# Substitutions in a minibinder against a PPOX class oxidoreductase

The target is a TIGR03618 family F420-dependent PPOX class oxidoreductase from the Terrabacteria group.

Target sequence: MGHEDKLEQSSHGRRSRESGCFTSPPSGEVGGEVAGRRQTLRIPDTAFEVLGSGRLAHIVTLNPDGSPQMSCVWVGVDDGEIVLASLPRNRKVRNIERDPRVILSIETGRKGRNGLDEYLVVAGRGRVVQGGAPEVLQRLAHVYMGPTAKFPPMPNPPPGFVIRIEPQRFSGNGPWND

Starting minibinder, 77 residues: MSKAEKFQELVEEVFPDAYEVAKNGSDEEREEVIDEIRSFRDDYRENPDLIAQILDDPDEAEEFINFLFDFFEKLNS

Structure prediction before any mutation:
């Protein structure tokens, strides 16, 4: 039996070439390599809610010497990936450019059924996209700072960097694998 | 490298237009930059978590904000 690699779309969420100012990836993007093709792990609805909740996340990236570097980040979800951004090419950006392995955690503020604090852990692979940071940060600022917030505040912010994380494993205390 | 040198490199990267105005701007452009820096400081005071989107090390936040303000205040001298 052959391996089936299915992309799930909602009945109304099909990607198409639209004429608006927002772009979808063009159809006909070059496929990945034959060997090592990975299944994209879907973000569970419960995890999706937490990742869009406006709670601070902690991300761990790997320094050149293999030691961990942890920082607080704002996170969201876009097209099945976890997204965050940085105006400068800071340590987390440089670390991910070199080594895509990341772990992210975020607490929900609730107790789980076992009476312990609920938290989500995502292990995944990050990639850095040059540019687009102001738009991502503004969306995130509406969640983290409030619906009228402006961030970045300067009129011509640098294009910065967007980090996109493809999730590979969900863990932590909560209904992430139910 | 000193902390001041590190912070200056960060200012050059994050606020490149403001940095250029410091070097070559008119008095009006410099006043606008100072107003923007004051607004940024006020935003930080109201929402300190925003600094995590700029700094790797948020315990340096107050030092960086003071550096940023002092750096651009010199534009008026």

Every structure and every effect on binding described here is a computational prediction, not a measurement.

## Leu50Arg

We try Leu50Arg on the starting design, our first template, and predicted binding drops sharply. Leu50, on binder helix 4, sits against the target's Trp74, Met145 and Phe151. With arginine the binder cannot be placed reliably, so there are no new contacts to inspect. Presumably this aromatic and sulfur-containing patch offers too little compensation for burying a charge. Leucine stays.

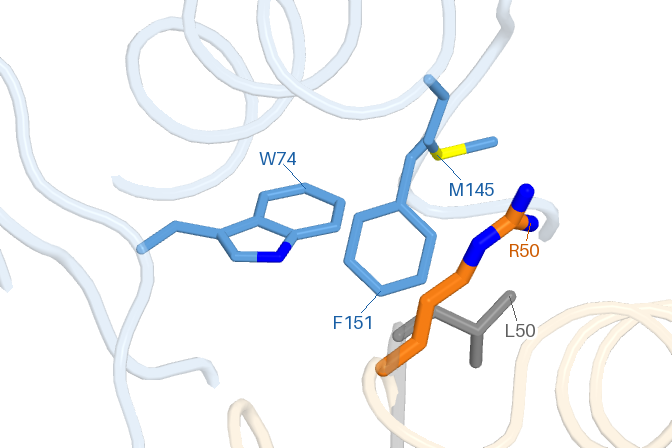
Leu50Arg, with the old side chain in gray, the new one in orange, and target Trp74, Met145 and Phe151 in blue. The close-ups each come from a single predicted structure, whose polar contacts are dashed; only those that persist from model to model count as bonds in the text.

## Gln53Thr

Introduce Gln53Thr and you get an improvement in modelled binding. Glutamine, also on helix 4, lies against target Trp74, Leu137 and Phe151. Threonine keeps the latter two, and its main chain hydrogen-bonds to that of target Leu87. Further hydrogen bonds appear from the binder's Ile54 backbone to target Asn90, and from binder Asp56 to the backbone of target Lys92. The shorter side chain probably lets this stretch settle closer. Thr53 enters the template.

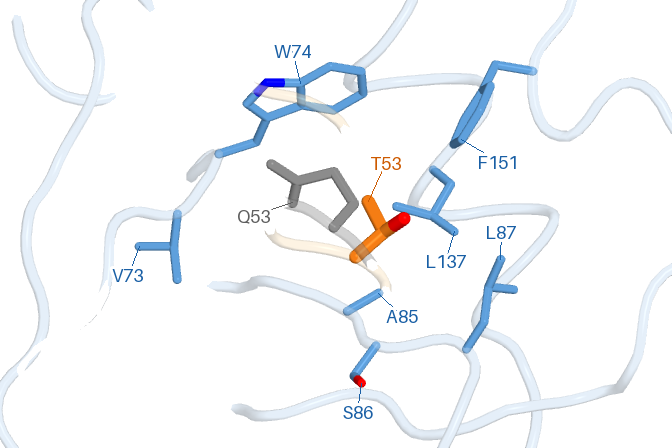
Gln53Thr among target residues including Trp74, Leu87, Leu137 and Phe151.

## Phe15Tyr/Ile54Phe

Under Phe15Tyr/Ile54Phe, computed affinity moves downward. Binder loop residue 15 meets target Met154 with either ring. On helix 4, Ile54 rests on target Pro88, whereas phenylalanine reaches Leu87 and Phe151 and gives up the backbone bond to Asn90. Binder Asp56 also loses its bond to target Lys92, and binder Glu36 its contact with Met154. The bulky ring may unseat the end of the helix, though this variant cannot separate the substitutions. Neither is kept.

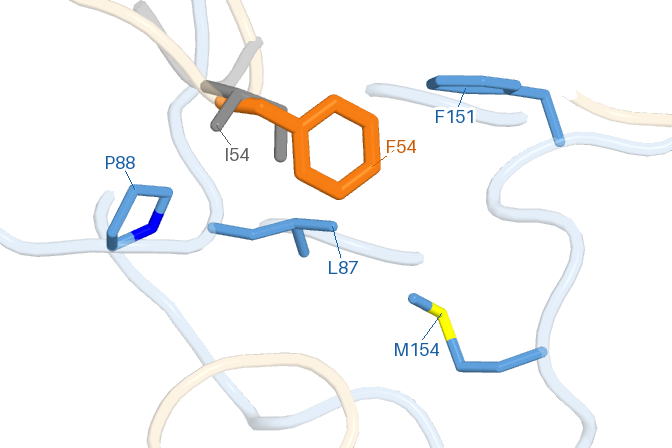
Ile54Phe beside target Leu87, Pro88, Phe151 and Met154.

## Glu13Ser

We try Glu13Ser, and binding drops in the model. From helix 1, glutamate leans on target Pro88 and hydrogen-bonds to the backbone of Arg89. Serine still touches Pro88 but lacks the bond, and binder Val14 loses its own contact with that proline. Serine seems too short to tether the helix to this target loop, so the template retains Glu13.

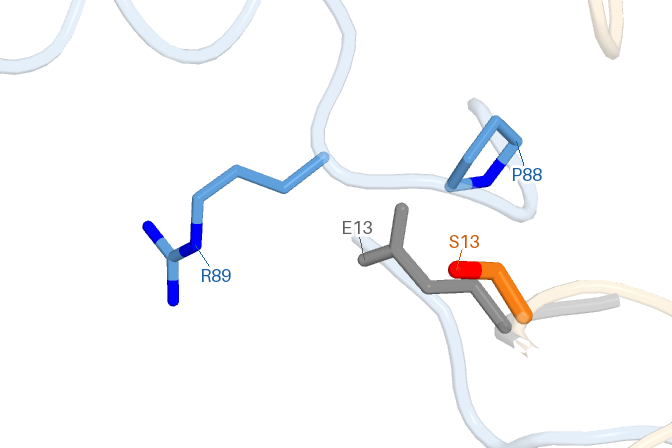
Glu13Ser next to target Pro88 and Arg89.

## Asp49Pro

Introduce Asp49Pro and there is no real shift in predicted binding. Either residue on helix 4 contacts target Leu56, and a hydrogen bond gained between binder Asp17 and target Asn156 brings no evident benefit. The carboxylate appears dispensable, and proline is probably tolerated because it falls at the start of the helix. The template is unchanged.

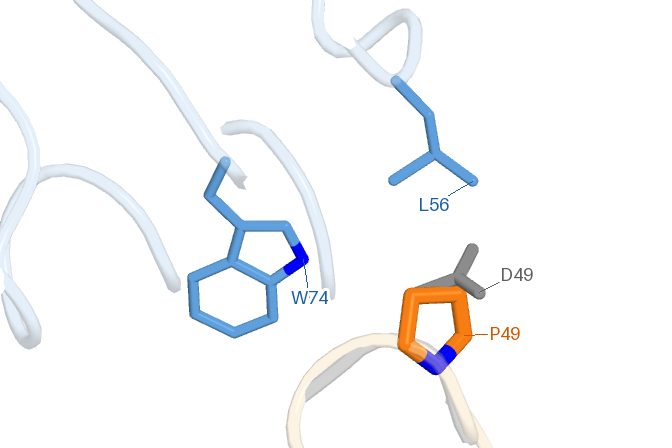
Asp49Pro with target Leu56 and Trp74.

## Asp49Ser/Pro58Asp

Under Asp49Ser/Pro58Asp, expected affinity moves strongly upward. Ser49 keeps the contact with target Leu56 and adds hydrogen bonds to Trp74 through both backbone and side chain. On helix 5, Pro58 has no lasting contact, and aspartate only grazes target Cys72. The backbone of binder Asp56 also gains a bond to target Ser71. The contacts suggest that a small hydroxyl suits the spot beside Trp74, but the gain belongs to the pair, and both join the template.

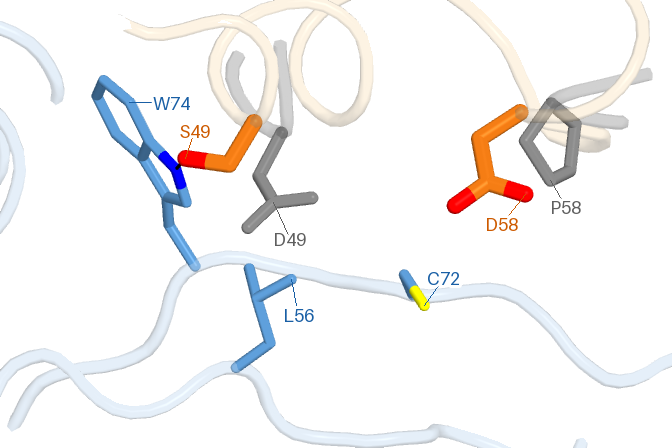
Asp49Ser/Pro58Asp with target Leu56, Cys72 and Trp74.

## Ser49Trp

We try Ser49Trp, and computed binding falls steeply. The indole lies against target Leu56 and Trp74, but serine's hydrogen bonds are gone. Binder Ser39, Asn47 and Thr53 lose contact with target Pro153, Met145 and Trp74, respectively. New backbone bonds from binder Ala52 to target Lys92 and binder Asp56 to target Gln69 do not compensate. Such scattered changes suggest that the large ring shifts the whole binder. Ser49 stays.

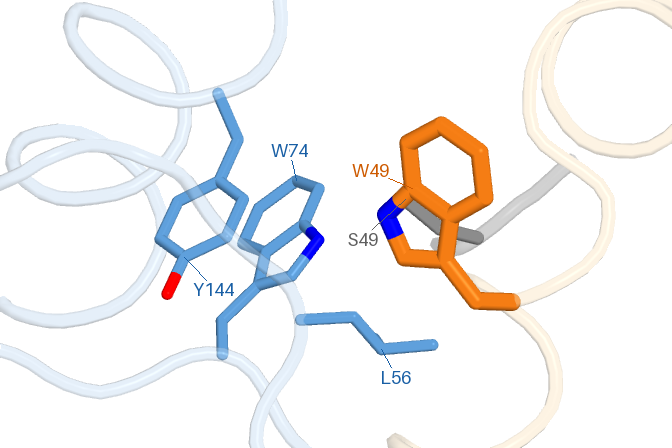
Ser49Trp beside target Leu56, Trp74 and Tyr144.

## Ala52Asn

Put in Ala52Asn and you get about the same modelled binding. Alanine on helix 4 touches target Val73, while asparagine touches its strand neighbour Cys72. Binder Pro16 picks up target Pro158, but binder Val14 leaves target Pro88 and binder Asp56 loses its bond to target Ser71. This looks like an even trade, and the template keeps alanine.

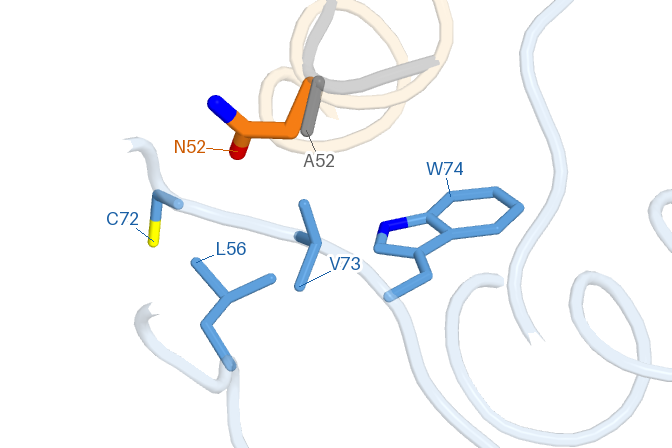
Ala52Asn with target Leu56, Cys72, Val73 and Trp74.

## Leu50Glu

Under Leu50Glu, predicted affinity moves far downward. Glutamate still reaches target Trp74 and Phe151 but misses Met145. The backbone bonds from binder Ser49 to target Trp74 and binder Asp56 to target Ser71 disappear, as does binder Ser39's contact with target Pro153, although binder Ala52 gains target Cys72. Since both charges fare badly at position 50, the likely requirement is a nonpolar side chain. Leucine is retained.

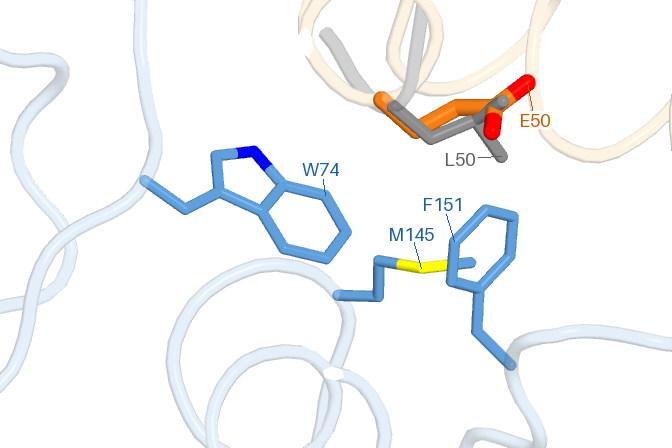
Leu50Glu against target Trp74, Met145 and Phe151.

## Asp43Thr

We try Asp43Thr, and binding holds steady in the model. Aspartate on helix 3 rests on target Met145; threonine merely brushes Met145, Phe151 and Pro153. Binder Ile54 gains target Leu87, while several contacts go, including that of binder Leu50 with Met145. Removing this charge near a nonpolar surface apparently buys nothing overall, and Asp43 remains.

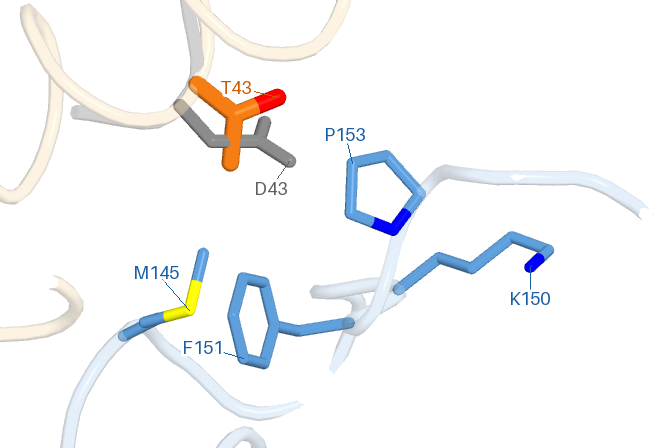
Asp43Thr near target Met145, Lys150, Phe151 and Pro153.

## Ala52Leu

Introduce Ala52Leu and the result is better predicted binding. Where alanine reaches only target Val73, leucine spans Leu56, Cys72 and Val73. Binder Ser49 and Ile54 also settle against target Trp74 and Leu87, respectively, though helix 3 gives up contacts with target Met145, Pro153 and Pro155. Because the similarly sized asparagine makes no difference, the benefit probably comes from covering this patch with nonpolar surface. Leu52 is carried into the template.

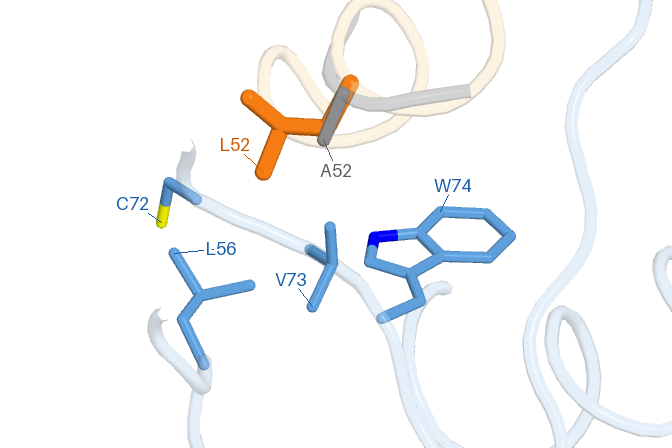
Ala52Leu with target Leu56, Cys72, Val73 and Trp74.

## Asp17Phe/Ser49Asn

Under Asp17Phe/Ser49Asn, modelled affinity moves sharply downward. On helix 2, phenylalanine makes fuller contact with target Asn156 than aspartate does. Asn49, however, only skims target Leu56 and Trp74 and makes none of serine's hydrogen bonds, and binder Leu52 comes away from target Val73. Given the tryptophan variant, losing serine is the likelier cause, but Phe17 may contribute. Both are dropped.

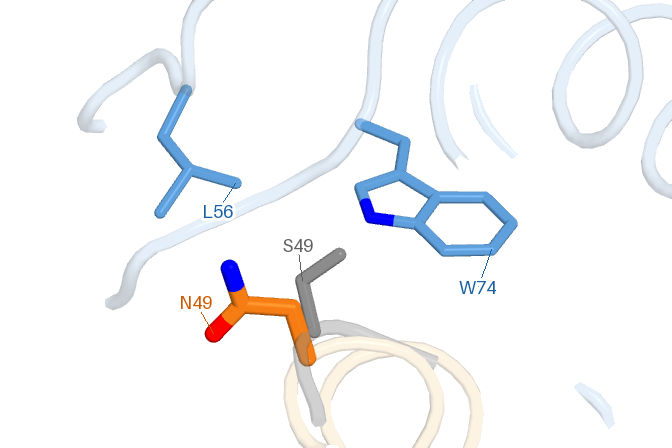
Ser49Asn beside target Leu56 and Trp74.

## Ala18Gln

We try Ala18Gln, and computed binding stays about level. Alanine on helix 2 has no consistent partner, and glutamine just reaches target Met154 and Pro155, while binder Glu36 loses Met154. The position seems too peripheral for this substitution to matter, and the template keeps Ala18.

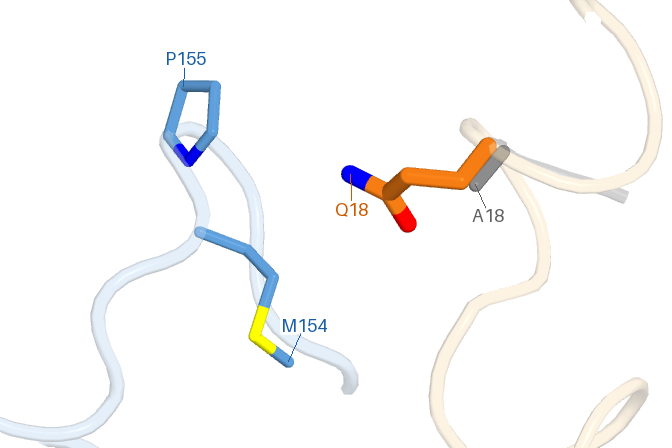
Ala18Gln near target Met154 and Pro155.

## Phe15Ile/Glu36Leu

Introduce Phe15Ile/Glu36Leu and you get a decline in predicted binding. Ile15 loses phenylalanine's contact with target Met154. On helix 3, Leu36 keeps glutamate's contact with Met154 and adds target Pro153, and binder Phe40 gains Met154 too, but binder Ile54 leaves target Leu87. The extra helix 3 packing may not replace the aromatic ring, although neither substitution is tested alone. The template takes neither.

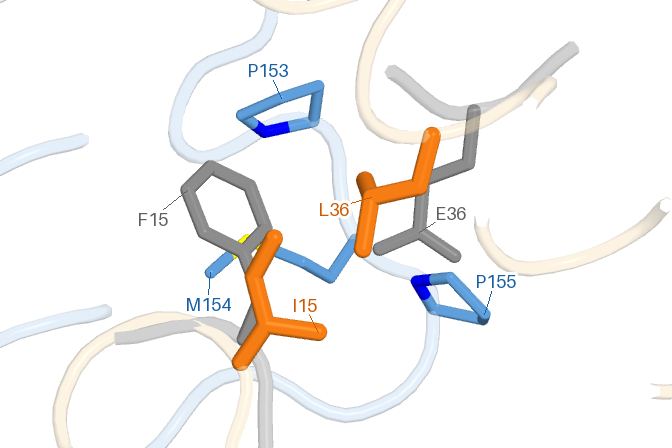
Phe15Ile/Glu36Leu with target Pro153, Met154 and Pro155.

## Ser39Val

Under Ser39Val, expected affinity hardly moves. In this template, Ser39 on helix 3 has no stable contact, and valine makes only a glancing one with target Pro153. That probably buries too little surface to count, so serine stays.

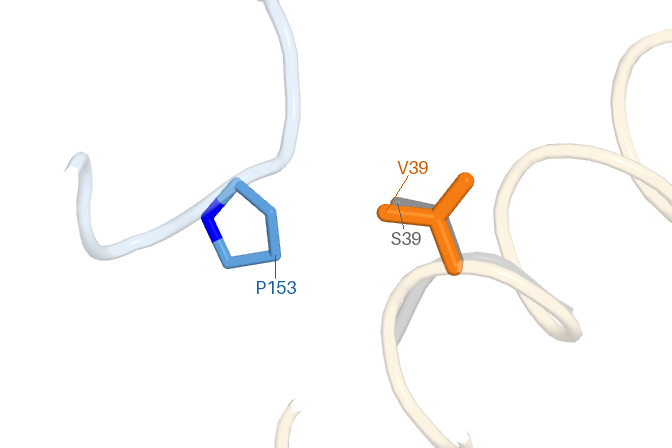
Ser39Val beside target Pro153.

## Asp49Ser/Ala52Leu/Gln53Thr/Pro58Asp

The best design overall carries these four substitutions. It is predicted to bind far better than the start, with a confidently modelled interface.

Final sequence: MSKAEKFQELVEEVFPDAYEVAKNGSDEEREEVIDEIRSFRDDYRENPSLILTILDDDDEAEEFINFLFDFFEKLNS

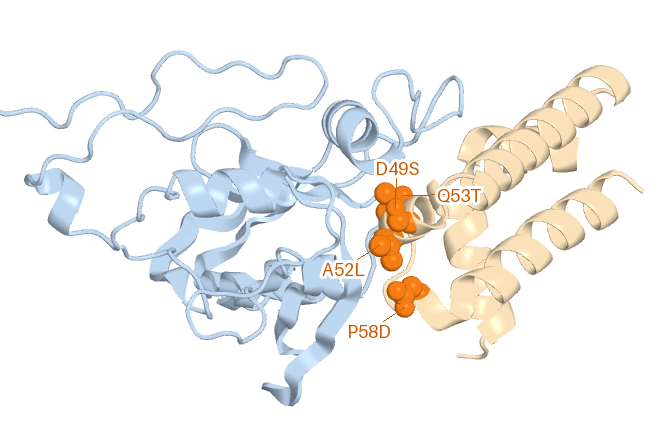
The final complex, with the target pale blue, the binder pale orange, and the Asp49Ser/Ala52Leu/Gln53Thr/Pro58Asp side chains as orange spheres.

## What this target wants from a binder

The predictions favor an interface centred on binder helix 4, with nonpolar side chains at two positions: Leu50 against target Trp74, Met145 and Phe151, and Leu52 across target Leu56, Cys72 and Val73. Beside these they favor small hydroxyl residues, with Ser49 hydrogen-bonding to target Trp74 and Thr53 allowing a main-chain bond to target Leu87. Binder Ile54 and Asp56 then hold the target stretch from Leu87 to Lys92, where Asp56 forms a salt bridge with the lysine.

Around that core, the models favor a long hydrogen-bond acceptor at binder position 13 for the backbone of target Arg89. Binder Leu10 and Val14 cover target Pro88, while the binder's aromatic Phe15 and Phe40 meet the target loop from Phe151 to Met154, though none of these four is varied alone.

The predictions argue most strongly against a charge of either sign at binder position 50 or a bulky replacement for Ser49. They also disfavor shortening Glu13 and, as pairs, Phe15Tyr/Ile54Phe, Phe15Ile/Glu36Leu and especially Asp17Phe/Ser49Asn. Light contacts at the rim, from binder positions 18, 39 and 43, leave predicted binding about where it is.